The starting design was a 125-residue nanobody directed at the ribonuclease P protein component of Corynebacterium diphtheriae. Structures and effects on binding were all predicted, so they are presumably reasonable estimates rather than measurements.

Target: MLPSQHKLSNSEQFRATIRKGKRAGRSTVVLHFYAEATAGNLATAGGPRFGLVVSKAVGNAVTRHRVSRQLRHVVIAMKDQFPASSHVVVRALPPAATASSEELRADVQAALDKLNRKR

Starting nanobody: QVQLVESGGGSVQAGGSLRLSCAASGKTSSIHAVGWFRQAPGKEREGVAALVRFNGKTYYADSVKGRFTVSLDNAKNTVYLQMNSLKPEDTALYYCAAYDLSRTDYDEDDDGAYWGQGTQVTVSA

In silico complex, binder last:
Amino acid sequence: MLPSQHKLSNSEQFRATIRKGKRAGRSTVVLHFYAEATAGNLATAGGPRFGLVVSKAVGNAVTRHRVSRQLRHVVIAMKDQFPASSHVVVRALPPAATASSEELRADVQAALDKLNRKR
Amino acid sequence: QVQLVESGGGSVQAGGSLRLSCAASGKTSSIHAVGWFRQAPGKEREGVAALVRFNGKTYYADSVKGRFTVSLDNAKNTVYLQMNSLKPEDTALYYCAAYDLSRTDYDEDDDGAYWGQGTQVTVSA
């Protein structure tokens, strides 16, 4: 389970991240990244916030639970690579169903690296 | 907007072969990946095979490895599933789905994939 300080709070935050954010796709995941550009909300500096989209595209309930757990571990391990005010959504693609934790981590990292080059 | 139409389903005896097609139309240029799924009566829909467009990598469920092959014809915007050595356990309604990188109208419960209507595959003993 994601710590509450690193979890997107509601569906509107998910949709805003997906709609307004930059995105990059790899074999197992699509990464959406949105950093708040508005000044003046310094009291909310709690680190990046993450959301996961692990749907029936990944498989049955057992597989979805496993992939969600793997991705939670990946994003928390990488949290210091994201700005404190950023919102991040990780969307699992069908290949995530058979991916190792290392494959998932490598893909999230590669997607983040690609987004950083788009600046 | 993307439309997907599956074809190639039918009835076959165990040990036989079928080739399914998934023809994509509409704004297909940002499709990132395509997946094949199946659903047998009383079971959850399960992933069968997937193809990632930018690197051509393919992925298969363990139950179909070595028997099924997914491929893409970019000129025809069509994804194929070649099914060999078919077993009665492969009987299901087969769907294709397309994952569009440009789509932004999805959320934590809906991954925004485009789905076809499905094509029935029946394998008799």
């Amino acid at each position: 389970m994601l710590p509450s300080q690193h979890k997107l709070s509601n569906s509107e935050q998910f949709r805003a991240t997906i709609r307004k954010g930059k995105r990059a796709g790899r074999s197992t995941v699509v990464l959406h990244f949105y950093a708040e550009a508005t000044a003046g909300n310094l009291a909310t500096a709690g680190g990046p916030r993450f959301g996961l989209v692990v749907s029936k595209a990944v498989g049955n309930a057992v597989t979805r639970h496993r992939v969600s757990r793997q991705l939670r571990h990946v994003v928390i391990a990488m949290k210091d690579q994201f700005p404190a005010s950023s919102h991040v959504v990780v969307r699992a693609l069908p290949p995530a169903a058979t991916a190792s934790s290392e494959e998932l981590r490598a893909d999230v990292q590669a997607a983040l690296d690609k987004l950083n080059r788009k600046r | 907007q993307v439309q997907l139409v599956e074809s190639g389903g039918g009835s076959v005896q165990a040990g036989g072969s079928l080739r399914l097609s998934c023809a994509a139309s509409g704004k297909t240029s940002s499709i990132h990946a395509v997946g094949w799924f199946r659903q047998a009566p009383g079971k959850e829909r399960e992933g069968v095979a997937a193809l990632v467009r930018f690197n051509g990598k393919t992925y298969y469920a363990d139950s179909v490895k070595g028997r099924f092959t997914v491929s893409l014809d970019n000129a025809k915007n069509t994804v194929y599933l070649q099914m060999n050595s078919l077993k009665p356990e492969d009987t299901a309604l087969y769907y294709c789905a397309a994952y569009d990188l440009s789509r932004t109208d999805y959320d934590e419960d809906d991954d925004g994939a485009y789905w076809g209507q499905g094509t029935q595959v029946t394998v008799s003993a």

Residues are numbered sequentially along each chain, not by an antibody scheme. The nanobody's CDR3 ran from the target helix bearing Ser11, Arg15, Ile18 and Arg19 across strands bearing Arg23, His32 and Arg91. CDR1 and CDR2 met the target's Gly25, Arg26 and Ser27, while nanobody Phe37, Tyr59 and Tyr99 lay against a patch formed by target Ala57, Leu93, Pro94 and Pro95. This design was the first baseline.

The first design was Y59L/S102P. Tyr59 in CDR2 had rested on target Pro95, and Ser102 in CDR3 had grazed target Arg23. For this variant, predicted affinity fell far below the baseline. No reliable pose emerged. Leucine may have covered the proline less well than a flat ring, or the new proline may have distorted CDR3.

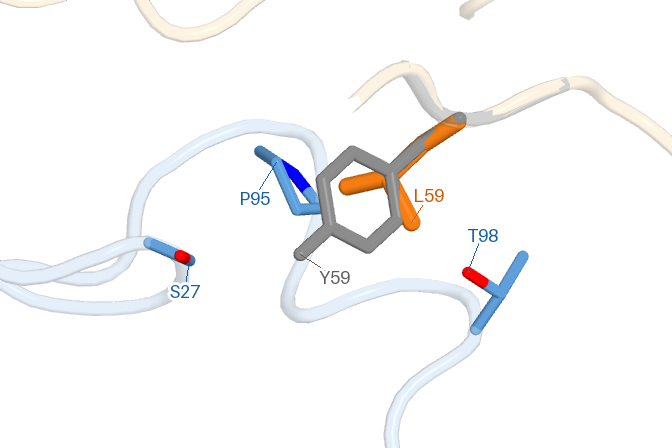
Y59L, with the variant laid onto the earlier design's pose, showing the old side chain in gray, the new one in orange and target Ser27, Pro95 and Thr98 in blue. These views use one predicted model apiece and draw its polar contacts as dashes; only those that persist from model to model count as bonds in the text.

S102D/R103Y changed the same serine beside target Arg23, along with its CDR3 neighbor Arg103, which had no lasting contact. The pair left predicted affinity about as it was, and the baseline stood. Asp102 formed a salt bridge with target Arg23, and Tyr103 brushed target Ile18. However, nanobody Tyr106 lost its contacts with target His32 and Arg91 and moved toward target Ser11 and Phe14, which may have offset the new charge pair.

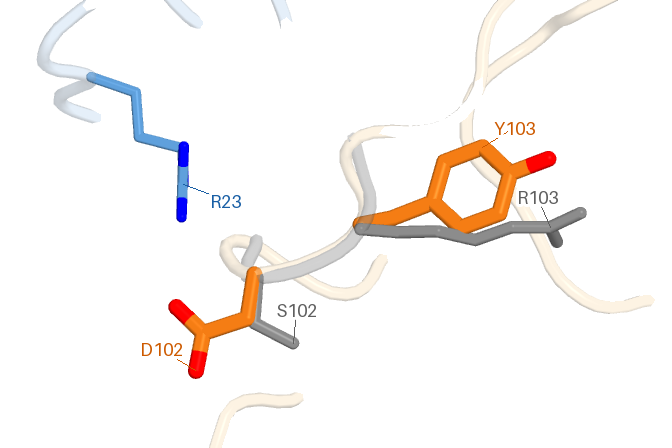
S102D/R103Y beside target Arg23.

T104W/Y106V altered two CDR3 residues. Thr104 had lain against target Ile18 and Arg19, while Tyr106 had touched target Ile18 and Arg91 and hydrogen-bonded to target His32. In the model, this form performed far worse than the baseline. Trp104 reached target Ile18, Val53 and Arg91, Val106 settled on target Arg15 and Ile18, and the whole pose shifted. The bulky tryptophan may have taken over the tyrosine's space at the expense of contacts elsewhere.

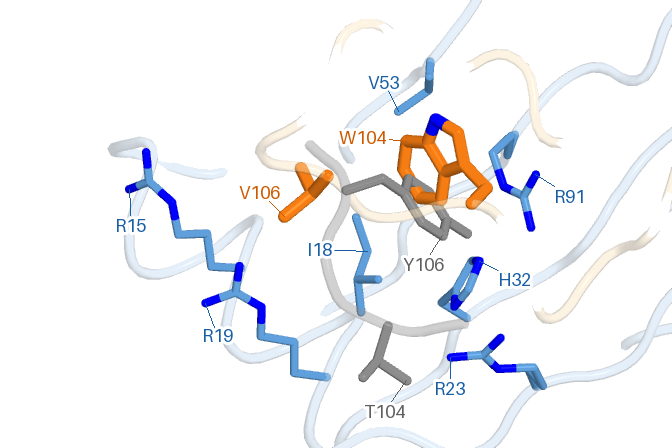
T104W/Y106V among target Arg15, Ile18, Arg19, His32, Val53 and Arg91.

D100Y/Y106E again replaced the tyrosine lying between target Ile18, His32 and Arg91, together with CDR3 Asp100, which had only skimmed target Arg91. Per the model, the mutations probably impaired recognition severely. The complex could not be placed with confidence. A carboxylate may have been poorly suited to the space beside Ile18, or a ring at position 100 may have crowded the loop.

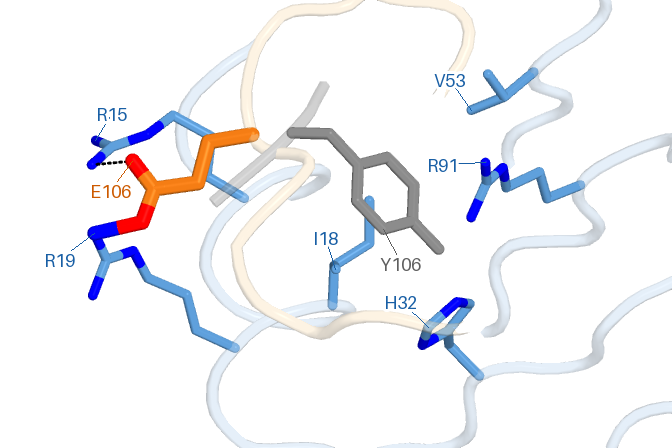
Y106E with target Ile18, His32, Val53 and Arg91.

In T104V/A113K, the threonine on target Ile18 and Arg19 became valine, and Ala113, in slight contact with target Arg91, became lysine. According to the structural model, binding decreased sharply, and no dependable pose remained. Valine has threonine's shape without its hydroxyl, and lysine brought positive charge near an arginine. Either could have been responsible.

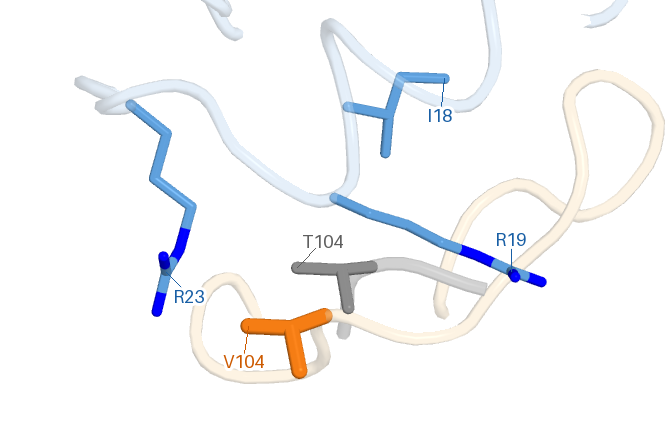
T104V near target Ile18, Arg19 and Arg23.

T104V/D111Y combined the same threonine mutation with one at CDR3 Asp111, which had hydrogen-bonded to target Ser55 and, through the backbone, to target Arg91. Predicted affinity dropped steeply relative to the baseline. Val104 still lay on target Ile18 and Arg19. Tyr111 rested against target Val53 and Ser55 and kept the backbone bond, but lost the bond to the serine. That loss offered one explanation, although both designs containing Val104 had fared badly, so the threonine hydroxyl may also have mattered.

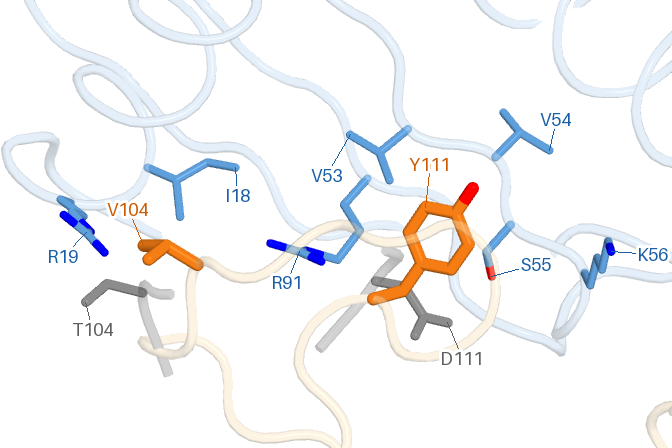
T104V/D111Y with target Ile18, Arg19, Val53, Ser55 and Arg91.

Y99F/S102D removed the hydroxyl from Tyr99, the CDR3 ring against target Ala57, Leu93 and Pro94, and again replaced the serine near target Arg23. The mutations improved predicted affinity, and this design became the baseline. Phe99 kept the tyrosine's partners, Asp102 touched target Arg23 only lightly, and nanobody Asp100 gained a backbone hydrogen bond to target Arg91. Phenylalanine plausibly suited the nonpolar patch by sparing it a buried hydroxyl. Since S102D had brought no gain alongside R103Y, Y99F was the likelier contributor, but it was not tested alone.

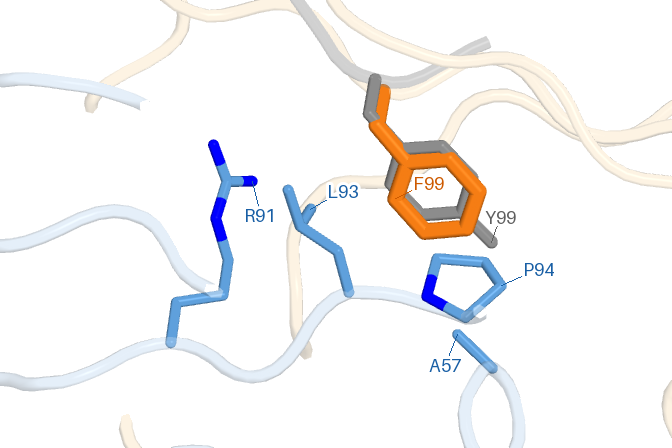
Y99F against target Ala57, Arg91, Leu93 and Pro94.

A33V/R103Y changed Ala33 in CDR1 and Arg103 in CDR3, neither of which had held a steady contact. This form was predicted to perform better than the baseline and replaced it, carrying Y99F/S102D forward. Val33 lightly touched target Ser27, Leu93, Pro94 and Pro95, and Tyr103 grazed target Arg91. Nanobody Thr104 gained a contact with target Arg23, while framework Glu44 let go of target Asn60 and Ala61. Valine may have filled a small gap by the nonpolar patch, and removing an arginine may have eased repulsion from this basic surface.

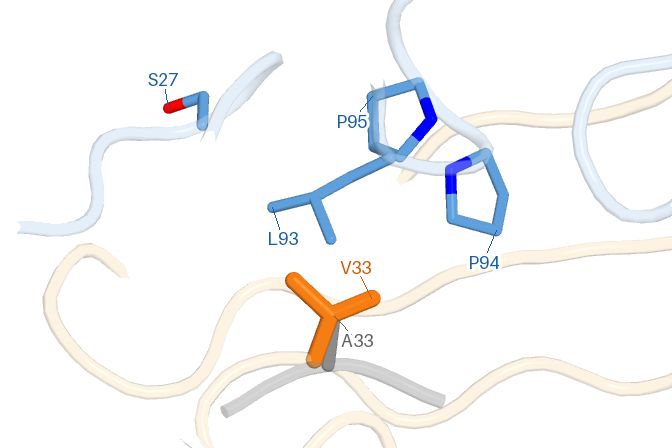
A33V beside target Ser27, Leu93, Pro94 and Pro95.

D105T/D111E changed two CDR3 aspartates. In the baseline, Asp105 formed a salt bridge with target Arg19, and Asp111 hydrogen-bonded to target Ser55, Ala57 and Arg91. Per the model, recognition probably stayed intact, and the baseline was kept. Thr105 merely brushed target Arg91, and Glu111 lay on target Ser55 without the old hydrogen bonds. These particular bonds thus seemed dispensable, perhaps because position 111 still carried a negative charge.

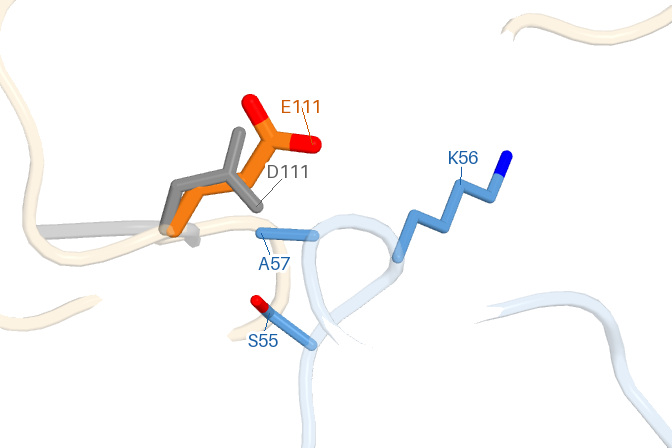
D111E near target Ser55, Lys56 and Ala57.

V52Q/G112Q placed glutamine at CDR2 Val52, which had sat against target Ser27, and at CDR3 Gly112, whose backbone had hydrogen-bonded to target Arg91. According to the structural model, binding decreased greatly. No trustworthy pose was found. Both sites may have lacked room for a long polar side chain, and the loop may have needed glycine's flexibility.

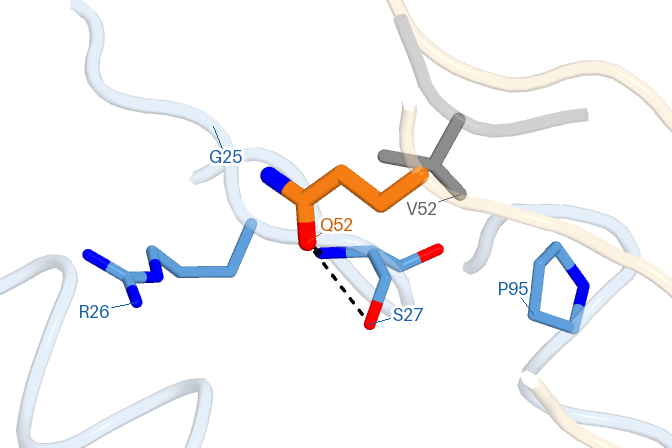
V52Q with target Gly25, Arg26, Ser27 and Pro95.

F54L/D111L put leucine in place of CDR2 Phe54, which had lain on target Arg26, and of Asp111, with its hydrogen bonds around target Ser55. For this variant, computed affinity fell far below the baseline. Leu54 scarcely reached target Gly25 and Arg26, and Leu111 touched target Ser55 without hydrogen bonding. Glutamate had been tolerated without those bonds, so the lost charge was the more consistent explanation at position 111. Losing an aromatic face against the arginine may have added to the cost.

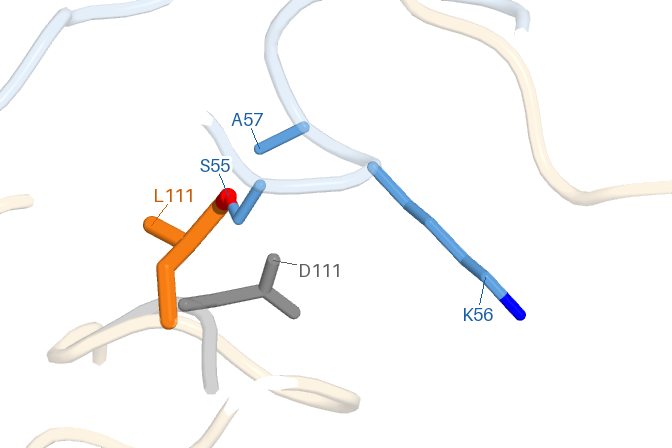
D111L near target Ser55, Lys56 and Ala57.

F54W/Y103H enlarged the ring on target Arg26 and exchanged the tyrosine that grazed target Arg91. The pair weakened predicted affinity and was not retained. Trp54 still rested on target Arg26, and His103 made glancing contact with target Ile18 and Arg91. Nanobody Thr104 lost touch with target Ile18 and Arg23, and Tyr106 lost its bond to target His32. CDR3 seemed less well seated, though which mutation caused this was unclear.

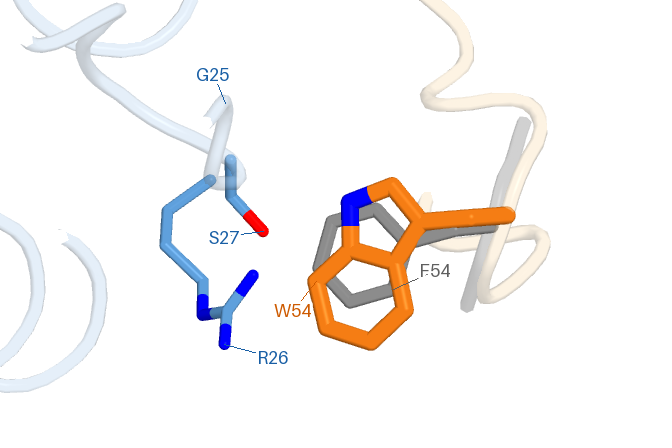
F54W beside target Gly25, Arg26 and Ser27.

Y59W/Y103F altered the tyrosine on target Pro95 and the one near target Arg91. In the model, this form performed on a par with the baseline, which remained in place. Trp59 covered target Pro95 and also touched and hydrogen-bonded to target Thr98, while Phe103 had no stable partner. The proline apparently accepted a larger ring, but the added contacts brought no net gain.

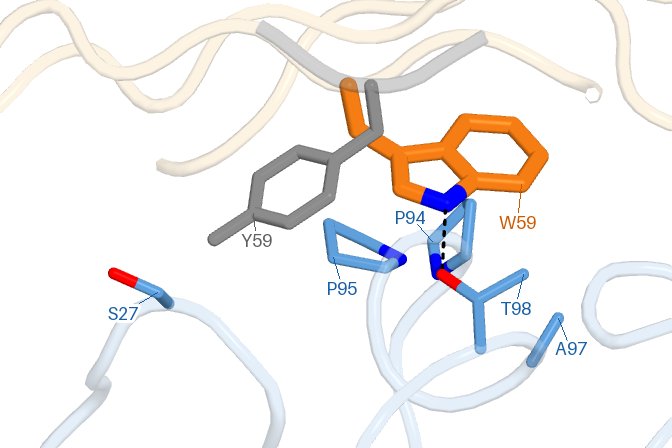
Y59W with target Pro94, Pro95 and Thr98.

H32E/D105E changed the nanobody's own His32, in CDR1, which had pressed against target Gly25 and Arg26 and hydrogen-bonded to the latter's backbone. It also lengthened Asp105, the partner of target Arg19. Per the model, recognition was probably badly impaired. Glu105 preserved the salt bridge, whereas Glu32 made no steady contact, making the histidine the likelier source of the loss. A nearby arginine was apparently not enough to make an acid fit.

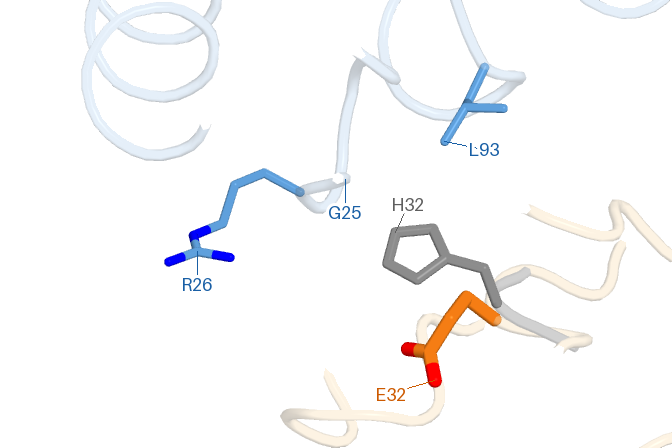
H32E near target Gly25, Arg26 and Leu93.

Y59G/D102S removed the ring from target Pro95 and reverted Asp102, which in this baseline formed a salt bridge with target Arg23. According to the structural model, binding decreased, and the design was set aside. Gly59 no longer held the target, and Ser102 only skimmed the arginine. Either loss could explain the decline, which fitted the idea that position 59 preferred an aromatic residue.

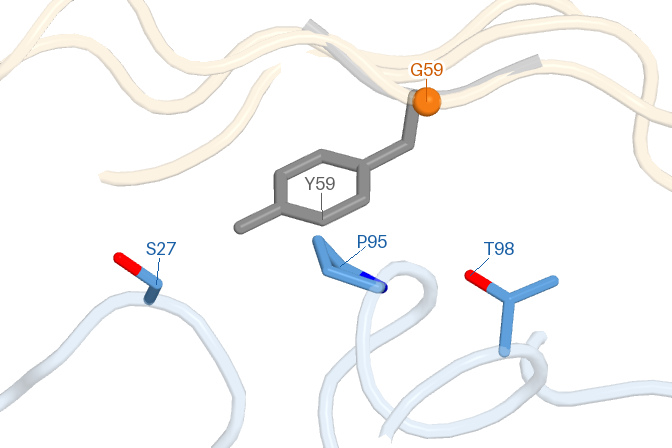
Y59G with target Ser27, Pro95 and Thr98.

D105E/Y106G again lengthened the acid paired with target Arg19 and removed the side chain of Tyr106, which had touched target Ile18 and Val53 and hydrogen-bonded to target His32 and Arg91. Predicted affinity stayed level, leaving the baseline unchanged. Glu105 kept the salt bridge, Gly106 brushed target Arg15 and Ile18, and nanobody Asp110 gained a backbone bond to target Arg91. The contacts did not readily explain this tolerance. It suggested that the earlier losses with Val106 and Glu106 arose from those particular side chains or their companion mutations, and it strengthened the case against H32E.

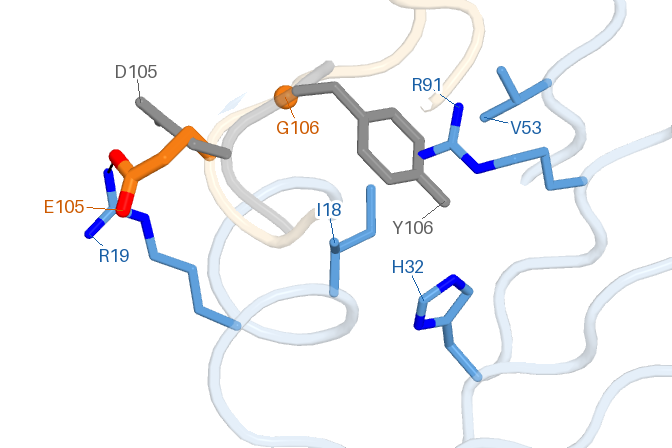
D105E/Y106G among target Ile18, Arg19, His32, Val53 and Arg91.

The best design overall was A33V/Y99F/S102D/R103Y, which had a confidently modelled interface and was predicted to bind far better than the start.

Final nanobody: QVQLVESGGGSVQAGGSLRLSCAASGKTSSIHVVGWFRQAPGKEREGVAALVRFNGKTYYADSVKGRFTVSLDNAKNTVYLQMNSLKPEDTALYYCAAFDLDYTDYDEDDDGAYWGQGTQVTVSA

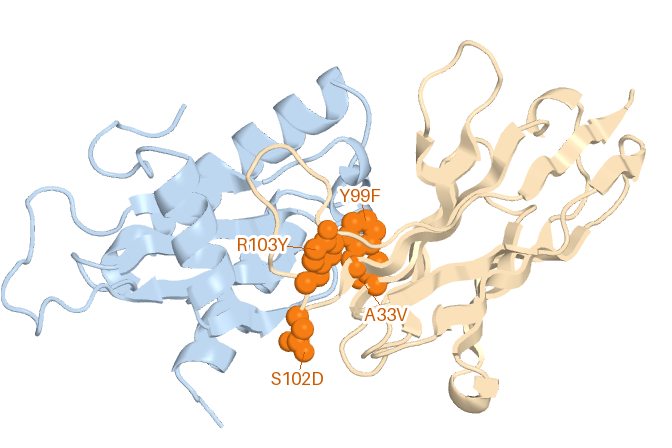
The final complex, with the target in pale blue, the nanobody in pale orange and the side chains that differ from the start as orange spheres.

Because mutations came in pairs, preferences at single positions remained inferences. The predictions favored nonpolar cover for target Ala57, Leu93, Pro94 and Pro95, supplied by nanobody Phe37, Phe99, Val33 and an aromatic residue at 59. At the target's Gly25 to Ser27, they favored keeping nanobody His32, Val52 and Phe54. Along the arginine-rich surface, they favored an acidic CDR3, with Asp102 near target Arg23, aspartate or glutamate at 111 near target Ser55, and tyrosine or phenylalanine at 103. Nanobody Thr104 was best left against target Ile18 and Gly112 against target Arg91, whereas Asp105 and Tyr106 appeared replaceable in some combinations. The changes to avoid were those found in the poorest designs, chiefly an acid at 32, hydrophobic replacements at 104 or 111, proline at 102, and larger side chains at 52, 100, 112 or 113.